The target is a bacterial RNase H type-1 domain-containing protein.

Target sequence: MQTKQNHKIIIYTDGGARGNPGPAAIGAVIGDPSNKLGASKTYAETIGKTTNNVAEYKAVIMAIKKAEELFGKAKAKETEIEIRSDSELLVKQQKGEYKIKEESLKKLSAEIGVLKQNFKEISFVAIRREKNKEADKLVNQALDA

Starting minibinder: QNEEAIQDDIDNGVQMVQAGASDLRNNFPRDARPEVDRYAAEIRRRPGLSEAELRALFRRMYDAYLRRRARRRRAAQ

The predicted pose of the binder on its target:
């Protein structure tokens, strides 16, 4: 039997651009409900000029890569990740409920698909903006700097 | 360019409304939220809008946003 203890991580992501395209930034809050990471780890960066939806996707990609760095490859294979995003478009597209029409987003979705192989499971949950305030603040701080 | 990106946002917005999405804000530029909130309220008041009507509403929303953005950029010069 596999381990009885599943390692599950909740990650909040946000991304956005001011303009279309315009200056964009991404943010992630990586938490561990079992508190094995200690305090939450936060990440934020600017990503140049792009669109809001590209930024949302790049935030997810950054968060997954940072999580793998935190745990290492072996532990990542035993880890379930729940990505929480206030982008209903992104969540529904990743669940197969919405079509992805933009070529740039198709490429980013394919990259997410590759990264998912490094983990036991990656799932997506749409959340209300009010529940994504920390990630939103990281994005605004990066854009304002 | 900007027109292609606008068209992508409108296409996604139409899909989201037709699927009953609850929040359109993150589909559009971060600084467009005032316009998105106004037009989302109008869409909620008018159930049964056709795809063509939705596209026209999103286009008007985007035009309002771009006019406000242009005014703010001039004021910052």
């Amino acid at each position: 039997m596999q381990t009885k203890q599943n390692h599950k991580i909740i990650i909040y992501t946000d991304g956005g651009a001011r303009g279309n395209p315009g200056p964009a930034a991404i943010g992630a809050v990586i938490g561990d409900p079992s508190n094995k990471l200690g305090a939450s780890k936060t990440y934020a960066e600017t990503i140049g000029k792009t669109t809001n939806n590209v930024a949302e996707y790049k935030a997810v990609i950054m968060a997954i890569k940072k999580a793998e760095e935190l745990f290492g490859k072996a532990k990542a294979k035993e880890t379930e990740i729940e990505i929480r995003s206030d982008s209903e478009l992104l969540v529904k597209q990743q669940k197969g409920e919405y079509k992805i029409k933009e070529e740039s987003l198709k490429k980013l979705s394919a990259e997410i698909g590759v990264l998912k192989q490094n983990f036991k499971e990656i799932s997506f949950v749409a959340i209300r903006r009010e529940k994504n305030k920390e990630a939103d603040k990281l994005v605004n701080q990066a854009l304002d700097a | 360019q900007n027109e292609e990106a606008i068209q992508d946002d409108i296409d996604n917005g139409v899909q989201m409304v037709q699927a009953g999405a609850s929040d359109l804000r993150n589909n559009f530029p971060r600084d467009a939220r005032p316009e998105v909130d106004r037009y989302a309220a109008e869409i909620r008041r008018r159930p049964g809008l056709s795809e063509a009507e939705l596209r026209a509403l999103f286009r008007r929303m985007y035009d309002a946003y771009l006019r406000r953005r242009a005014r703010r950029r001039r004021a910052a010069q």

All structures and binding outcomes here are computed rather than measured.

The first variant is p.Ala5Pro + p.Asn26Leu. In the binder's first helix, Ala5 touches the target's Asn20, while the loop residue Asn26 hydrogen-bonds to the target's Asn52, Glu56 and Asp86. The predicted interface is far worse than the starting design's. Pro5 keeps alanine's contacts, but Leu26 loses the bonds to both acids. Leucine may suit that polar site poorly, or proline may strain the helix.

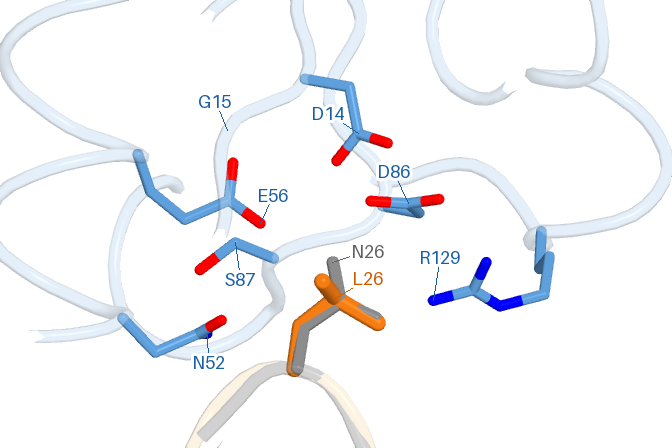
Close-up of p.Asn26Leu near the target's Asn52, Glu56 and Asp86, with the old side chain gray, the new one orange and target residues blue. These views use one predicted model apiece and draw its polar contacts as dashes; some don't hold up in repeat predictions, and the text doesn't count them.

Next is p.Asp8Asn, in the first helix, where Asp8 rests against the target's similarly charged Glu102. The binder carrying it is predicted to roughly match the best design so far, which stays unchanged. Asn8 keeps the contact without the repulsion, so that repulsion apparently costs little.

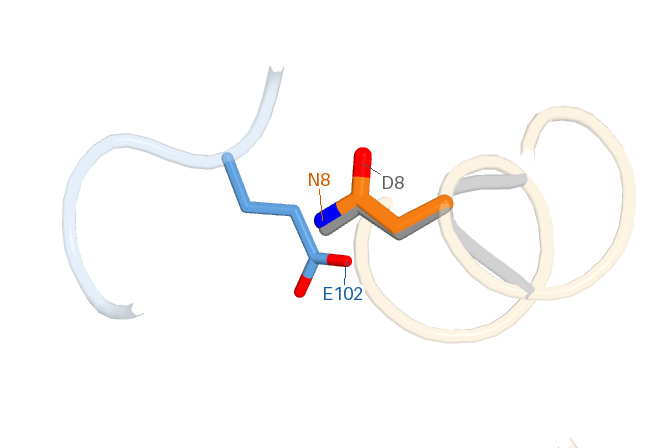
Close-up of p.Asp8Asn with the target's Glu102.

In p.Asn2Val + p.Asn12Tyr + p.Arg69His, Asn12 of the first helix starts out against the target's Leu89 and bonded to its Glu102. The binder's Asn2 and Arg69 only graze the target's loop from Arg18 to Pro21. The predicted binding verdict is strongly unfavorable, and no reliable bound arrangement emerges. Tyrosine may be too bulky at 12, but the other swaps could also be responsible.

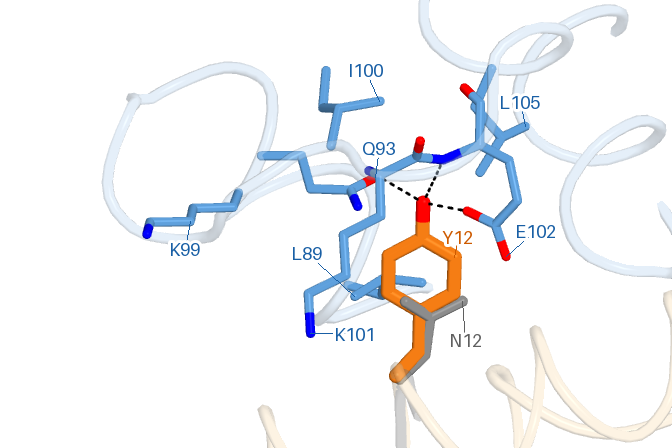
Close-up of p.Asn12Tyr with target residues including Leu89, Lys99 and Glu102.

With p.Ala32Met, the swap falls on a binder loop residue that has no stable target contact. The modelled interface is about as good as that of the best design so far, and the swap is not kept. Met32 finds no partner either, which probably explains the indifference.

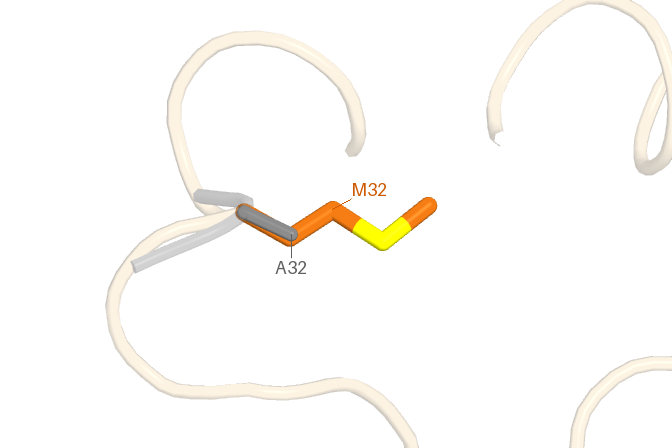
Close-up of p.Ala32Met, with no target residue near enough to draw.

The variant p.Ala5Gly + p.Asp8Pro + p.Phe28Trp replaces two helix residues touching the target's Asn20 and Glu102, plus a loop residue that brushes its Asn52. This binder is predicted to fall far behind the best design so far. Trp28 gains a backbone bond to Asn52, but the binder's Arg30 and Arg33 each lose a link to the target's Asp136. Glycine and proline both tend to destabilize helices, though tryptophan could equally be disturbing the loop.

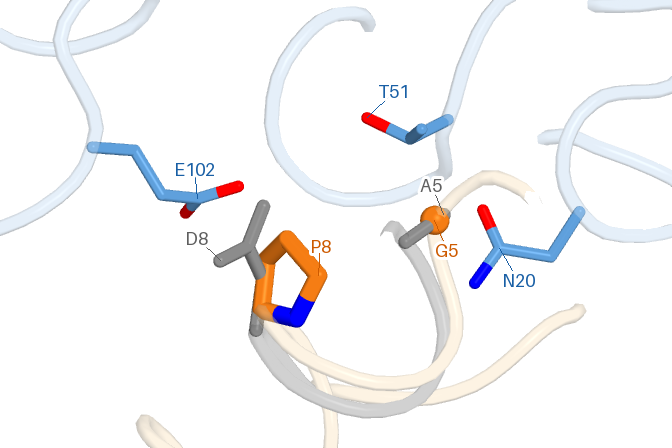
Close-up of p.Ala5Gly + p.Asp8Pro with the target's Asn20, Thr51 and Glu102.

The swap p.Asp9Tyr removes a first-helix side chain that hydrogen-bonds to the target's Asn20. Here the computed verdict on binding is strongly unfavorable. Tyr9 lies against Asn20 and Asn52 and bonds to the latter's backbone. Meanwhile, the binder's Arg30 loses hydrogen bonds to the target's Asp136 and Asn140, and Arg33 loses its salt bridge. The large ring seems to win local contacts by nudging the arginines out of position.

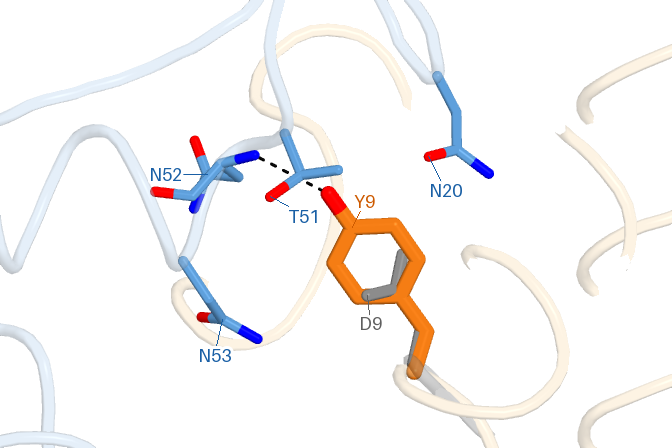
Close-up of p.Asp9Tyr with the target's Asn20, Thr51, Asn52 and Asn53.

Now comes p.Asp8Ser + p.Arg30Phe + p.Arg33Leu. Asp8 touches the target's Glu102. The loop residue Arg30 forms salt bridges with the target's Asp14 and Asp136, and Arg33, in the second helix, also pairs with Asp136. The interface is expected to be far worse than that of the best design so far, and the binder has no dependable placement. Leaving those acids without positive partners is a plausible cause, though no swap is isolated.

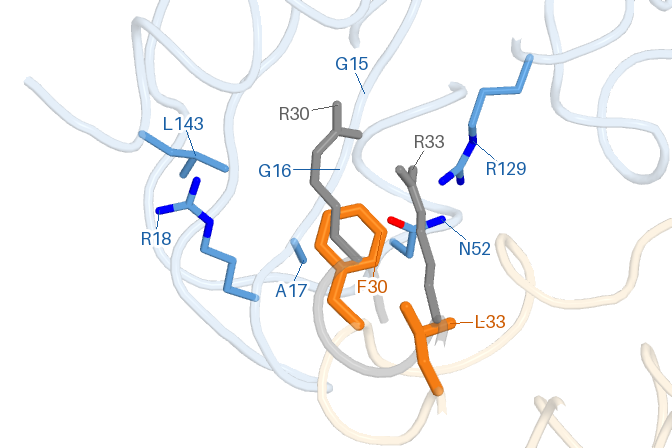
Close-up of p.Arg30Phe + p.Arg33Leu with target residues including Ala17, Asn52 and Arg129.

On its own, p.Phe28Ile changes the loop residue that only skims the target's Asn52. The resulting binder is predicted to underperform the best design so far by a wide margin, with no convincing bound structure. Such a slight contact cannot explain this, so Phe28 may instead support the binder's own loop.

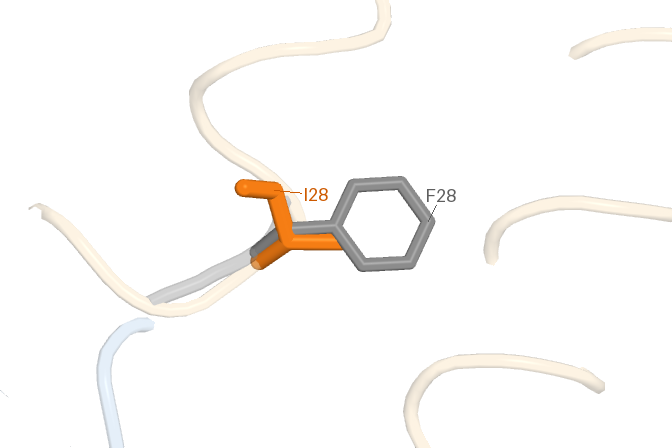
Close-up of p.Phe28Ile, with no target residue within drawing range.

The variant p.Phe28Val puts a smaller side chain at the same lightly touching position. Its predicted verdict is strongly unfavorable. Val28 still grazes the target's Asn52, but the binder's Arg30 and Arg33 each lose a link to the target's Asp136, and its Tyr62 lets go of Asn20. These distant losses fit a structural role for phenylalanine that neither branched replacement fills.

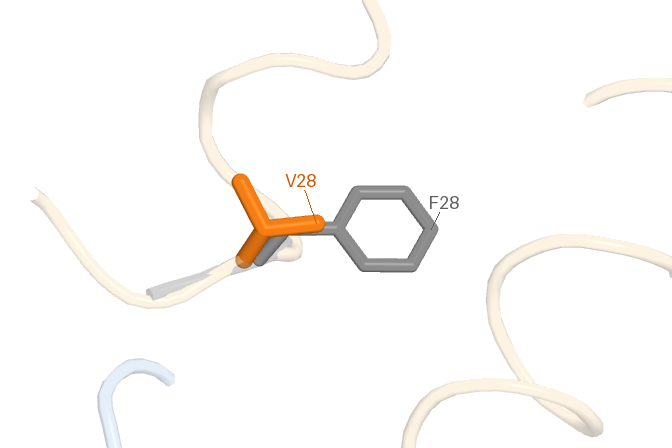
Close-up of p.Phe28Val, with no target residue close enough to appear.

With p.Asn26Ser, the change is to the loop residue that bonds to the target's Asn52, Glu56 and Asp86. The predicted interface is better, making this the best design so far. Ser26 gives up Glu56 but keeps the backbone bond to Asn52, and it bonds to both the backbone and side chain of Asp86. A small hydroxyl group probably fits this polar site more comfortably than asparagine or leucine.

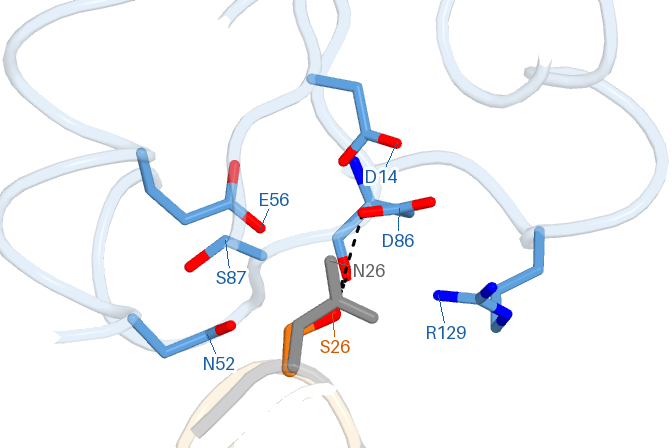
Close-up of p.Asn26Ser with target residues including Asn52, Glu56, Asp86 and Ser87.

Building on Ser26, the next variant is p.Asp8Glu + p.Asp31Phe. Asp8 neighbors the target's Glu102, while the loop residue Asp31 rests on the target's Arg18 and bonds to its Gly19 backbone. This binder is predicted to trail the best design so far badly, and its position on the target is uncertain. Phenylalanine cannot make aspartate's side-chain hydrogen bonds, and Glu8 may bring its charge nearer Glu102. Either could contribute.

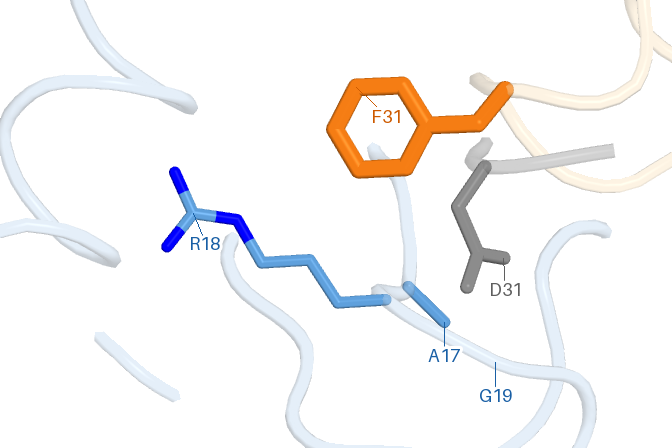
Close-up of p.Asp31Phe with the target's Ala17, Arg18 and Gly19.

In the binder's third helix, p.Tyr65Gln replaces a residue that hydrogen-bonds to the backbone of the target's Gly19. The modelled binding verdict is unfavorable. Gln65 makes no lasting target contact, probably because it lacks tyrosine's reach and rigidity.

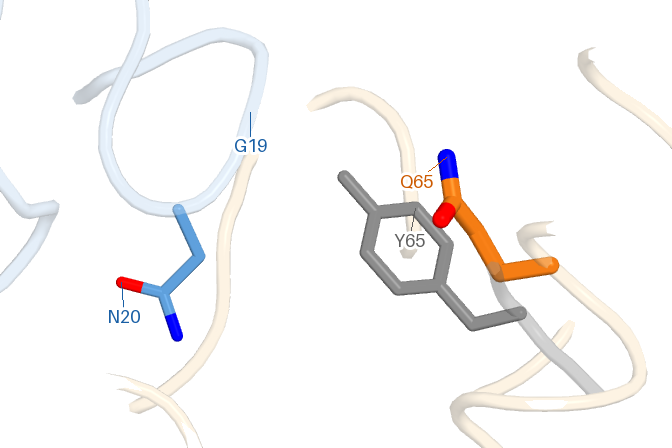
Close-up of p.Tyr65Gln with the target's Gly19 and Asn20.

The swap p.Arg25Trp alters a loop residue whose positive charge lies near the target's Arg129. The interface is predicted to be worse than that of the best design so far. Trp25 removes the repulsion and lies against Arg129, while the binder's Ser26 loses its bond to the target's Asp86 side chain. The bulky ring may unsettle the loop, though the contacts leave the cause open.

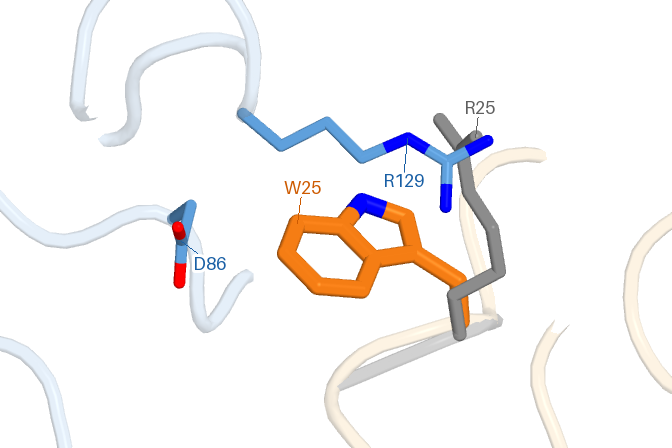
Close-up of p.Arg25Trp with the target's Asp86 and Arg129.

In p.Ala5Ser + p.Asp8Asn + p.Arg68Glu, the first two positions touch the target's Asn20 and Glu102, and Arg68 in the third helix has no consistent partner. The binder carrying these is predicted to outperform the best design so far, so all three carry forward. Ser5 adds hydrogen bonds to Asn20's backbone and side chain, Asn8 still touches Glu102, and Glu68 stays clear of the target. Since Asn8 alone was neutral earlier, serine's hydroxyl is an appealing explanation, but Glu68's charge reversal may matter too.

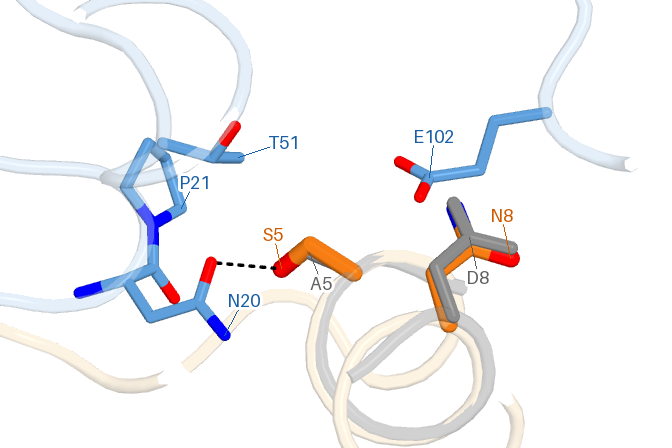
Close-up of p.Ala5Ser + p.Asp8Asn with the target's Asn20, Pro21, Thr51 and Glu102.

Next, p.Ala19His enlarges a first-helix residue that sits against the target's Tyr98. The computed verdict is neutral, and alanine stays. His19 touches the same tyrosine without adding a hydrogen bond, suggesting that extra bulk is tolerated here but earns little.

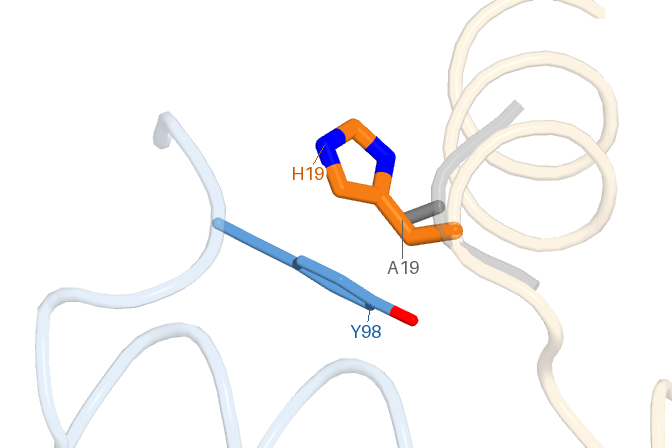
Close-up of p.Ala19His with the target's Tyr98.

The variant p.Ala19Thr + p.Ala64Glu changes that same neighbor of the target's Tyr98, along with a third-helix alanine that has no steady contact. The predicted interface improves on the best design so far, and both swaps are kept. Thr19 both touches and hydrogen-bonds to Tyr98, while Glu64 finds no target partner. The gain comes despite lost bonds from the binder's Gln15 and Ser26 to the target's Lys99 and Asp86 side chain, respectively. Threonine's new bond may be the reason, but its effect cannot be separated from Glu64's.

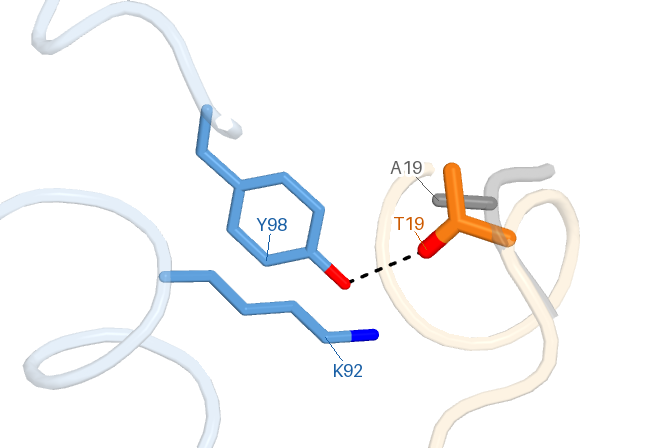
Close-up of p.Ala19Thr with the target's Lys92 and Tyr98.

The swaps p.Ala21Ile + p.Arg25Lys + p.Asp31Glu all fall in the binder's long loop. Ala21 brushes the target's Glu88, Lys92 and Tyr98, Arg25 lies against its Arg129, and Asp31 holds its Arg18 and Gly19. This binder is predicted to do far worse than the best design so far, with no trustworthy bound arrangement. Isoleucine may crowd its site, or glutamate may overshoot aspartate's bond, but there are no reliable contacts to judge by.

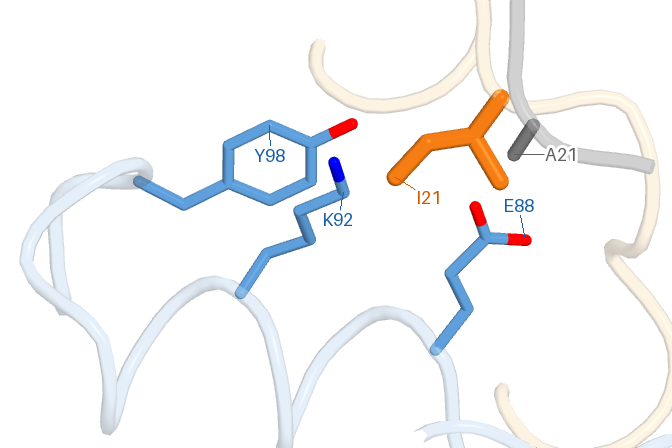
Close-up of p.Ala21Ile with the target's Glu88, Lys92 and Tyr98.

The overall best design therefore carries p.Ala5Ser + p.Asp8Asn + p.Ala19Thr + p.Asn26Ser + p.Ala64Glu + p.Arg68Glu. It is predicted to bind far better than the start, with a confidently modelled interface.

Final sequence: QNEESIQNDIDNGVQMVQTGASDLRSNFPRDARPEVDRYAAEIRRRPGLSEAELRALFRRMYDEYLRERARRRRAAQ

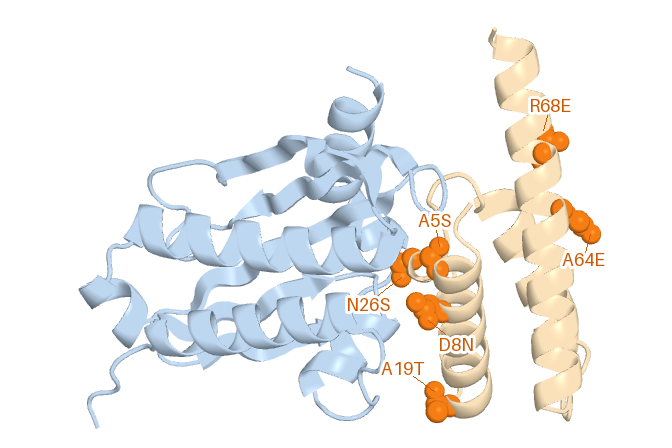
The whole final complex, with the target pale blue, the binder pale orange and side chains that differ from the start as orange spheres.

For this target, the predictions favor small polar side chains that make well-placed hydrogen bonds. On the binder, that means Ser26 at the target's Asp86, Ser5 and Asp9 at its Asn20, and Thr19 beside Met16 at its Tyr98. Of the accepted swaps, only Ser26 improved the prediction on its own.

They also favor keeping the binder's Arg30 and Arg33 paired with the target's Asp136, and Arg30 with its Asp14. The target's Arg18 to Asn20 loop is held by the binder's Asp31, Tyr62 and Tyr65, with tyrosine preferred over glutamine at 65. Phe28 appears to matter despite its slight contact, perhaps by shaping the binding loop.

The swaps to avoid are bulky aromatics at binder positions 9 and 25, and isoleucine or valine at 28. Proline or glycine in the first helix, and hydrophobic replacements at 26, 30, 31 and 33, are also suspect, though they fared poorly only in combinations. Removing a like-charge pair was not enough by itself, and new contacts did not help when the arginines lost their hold.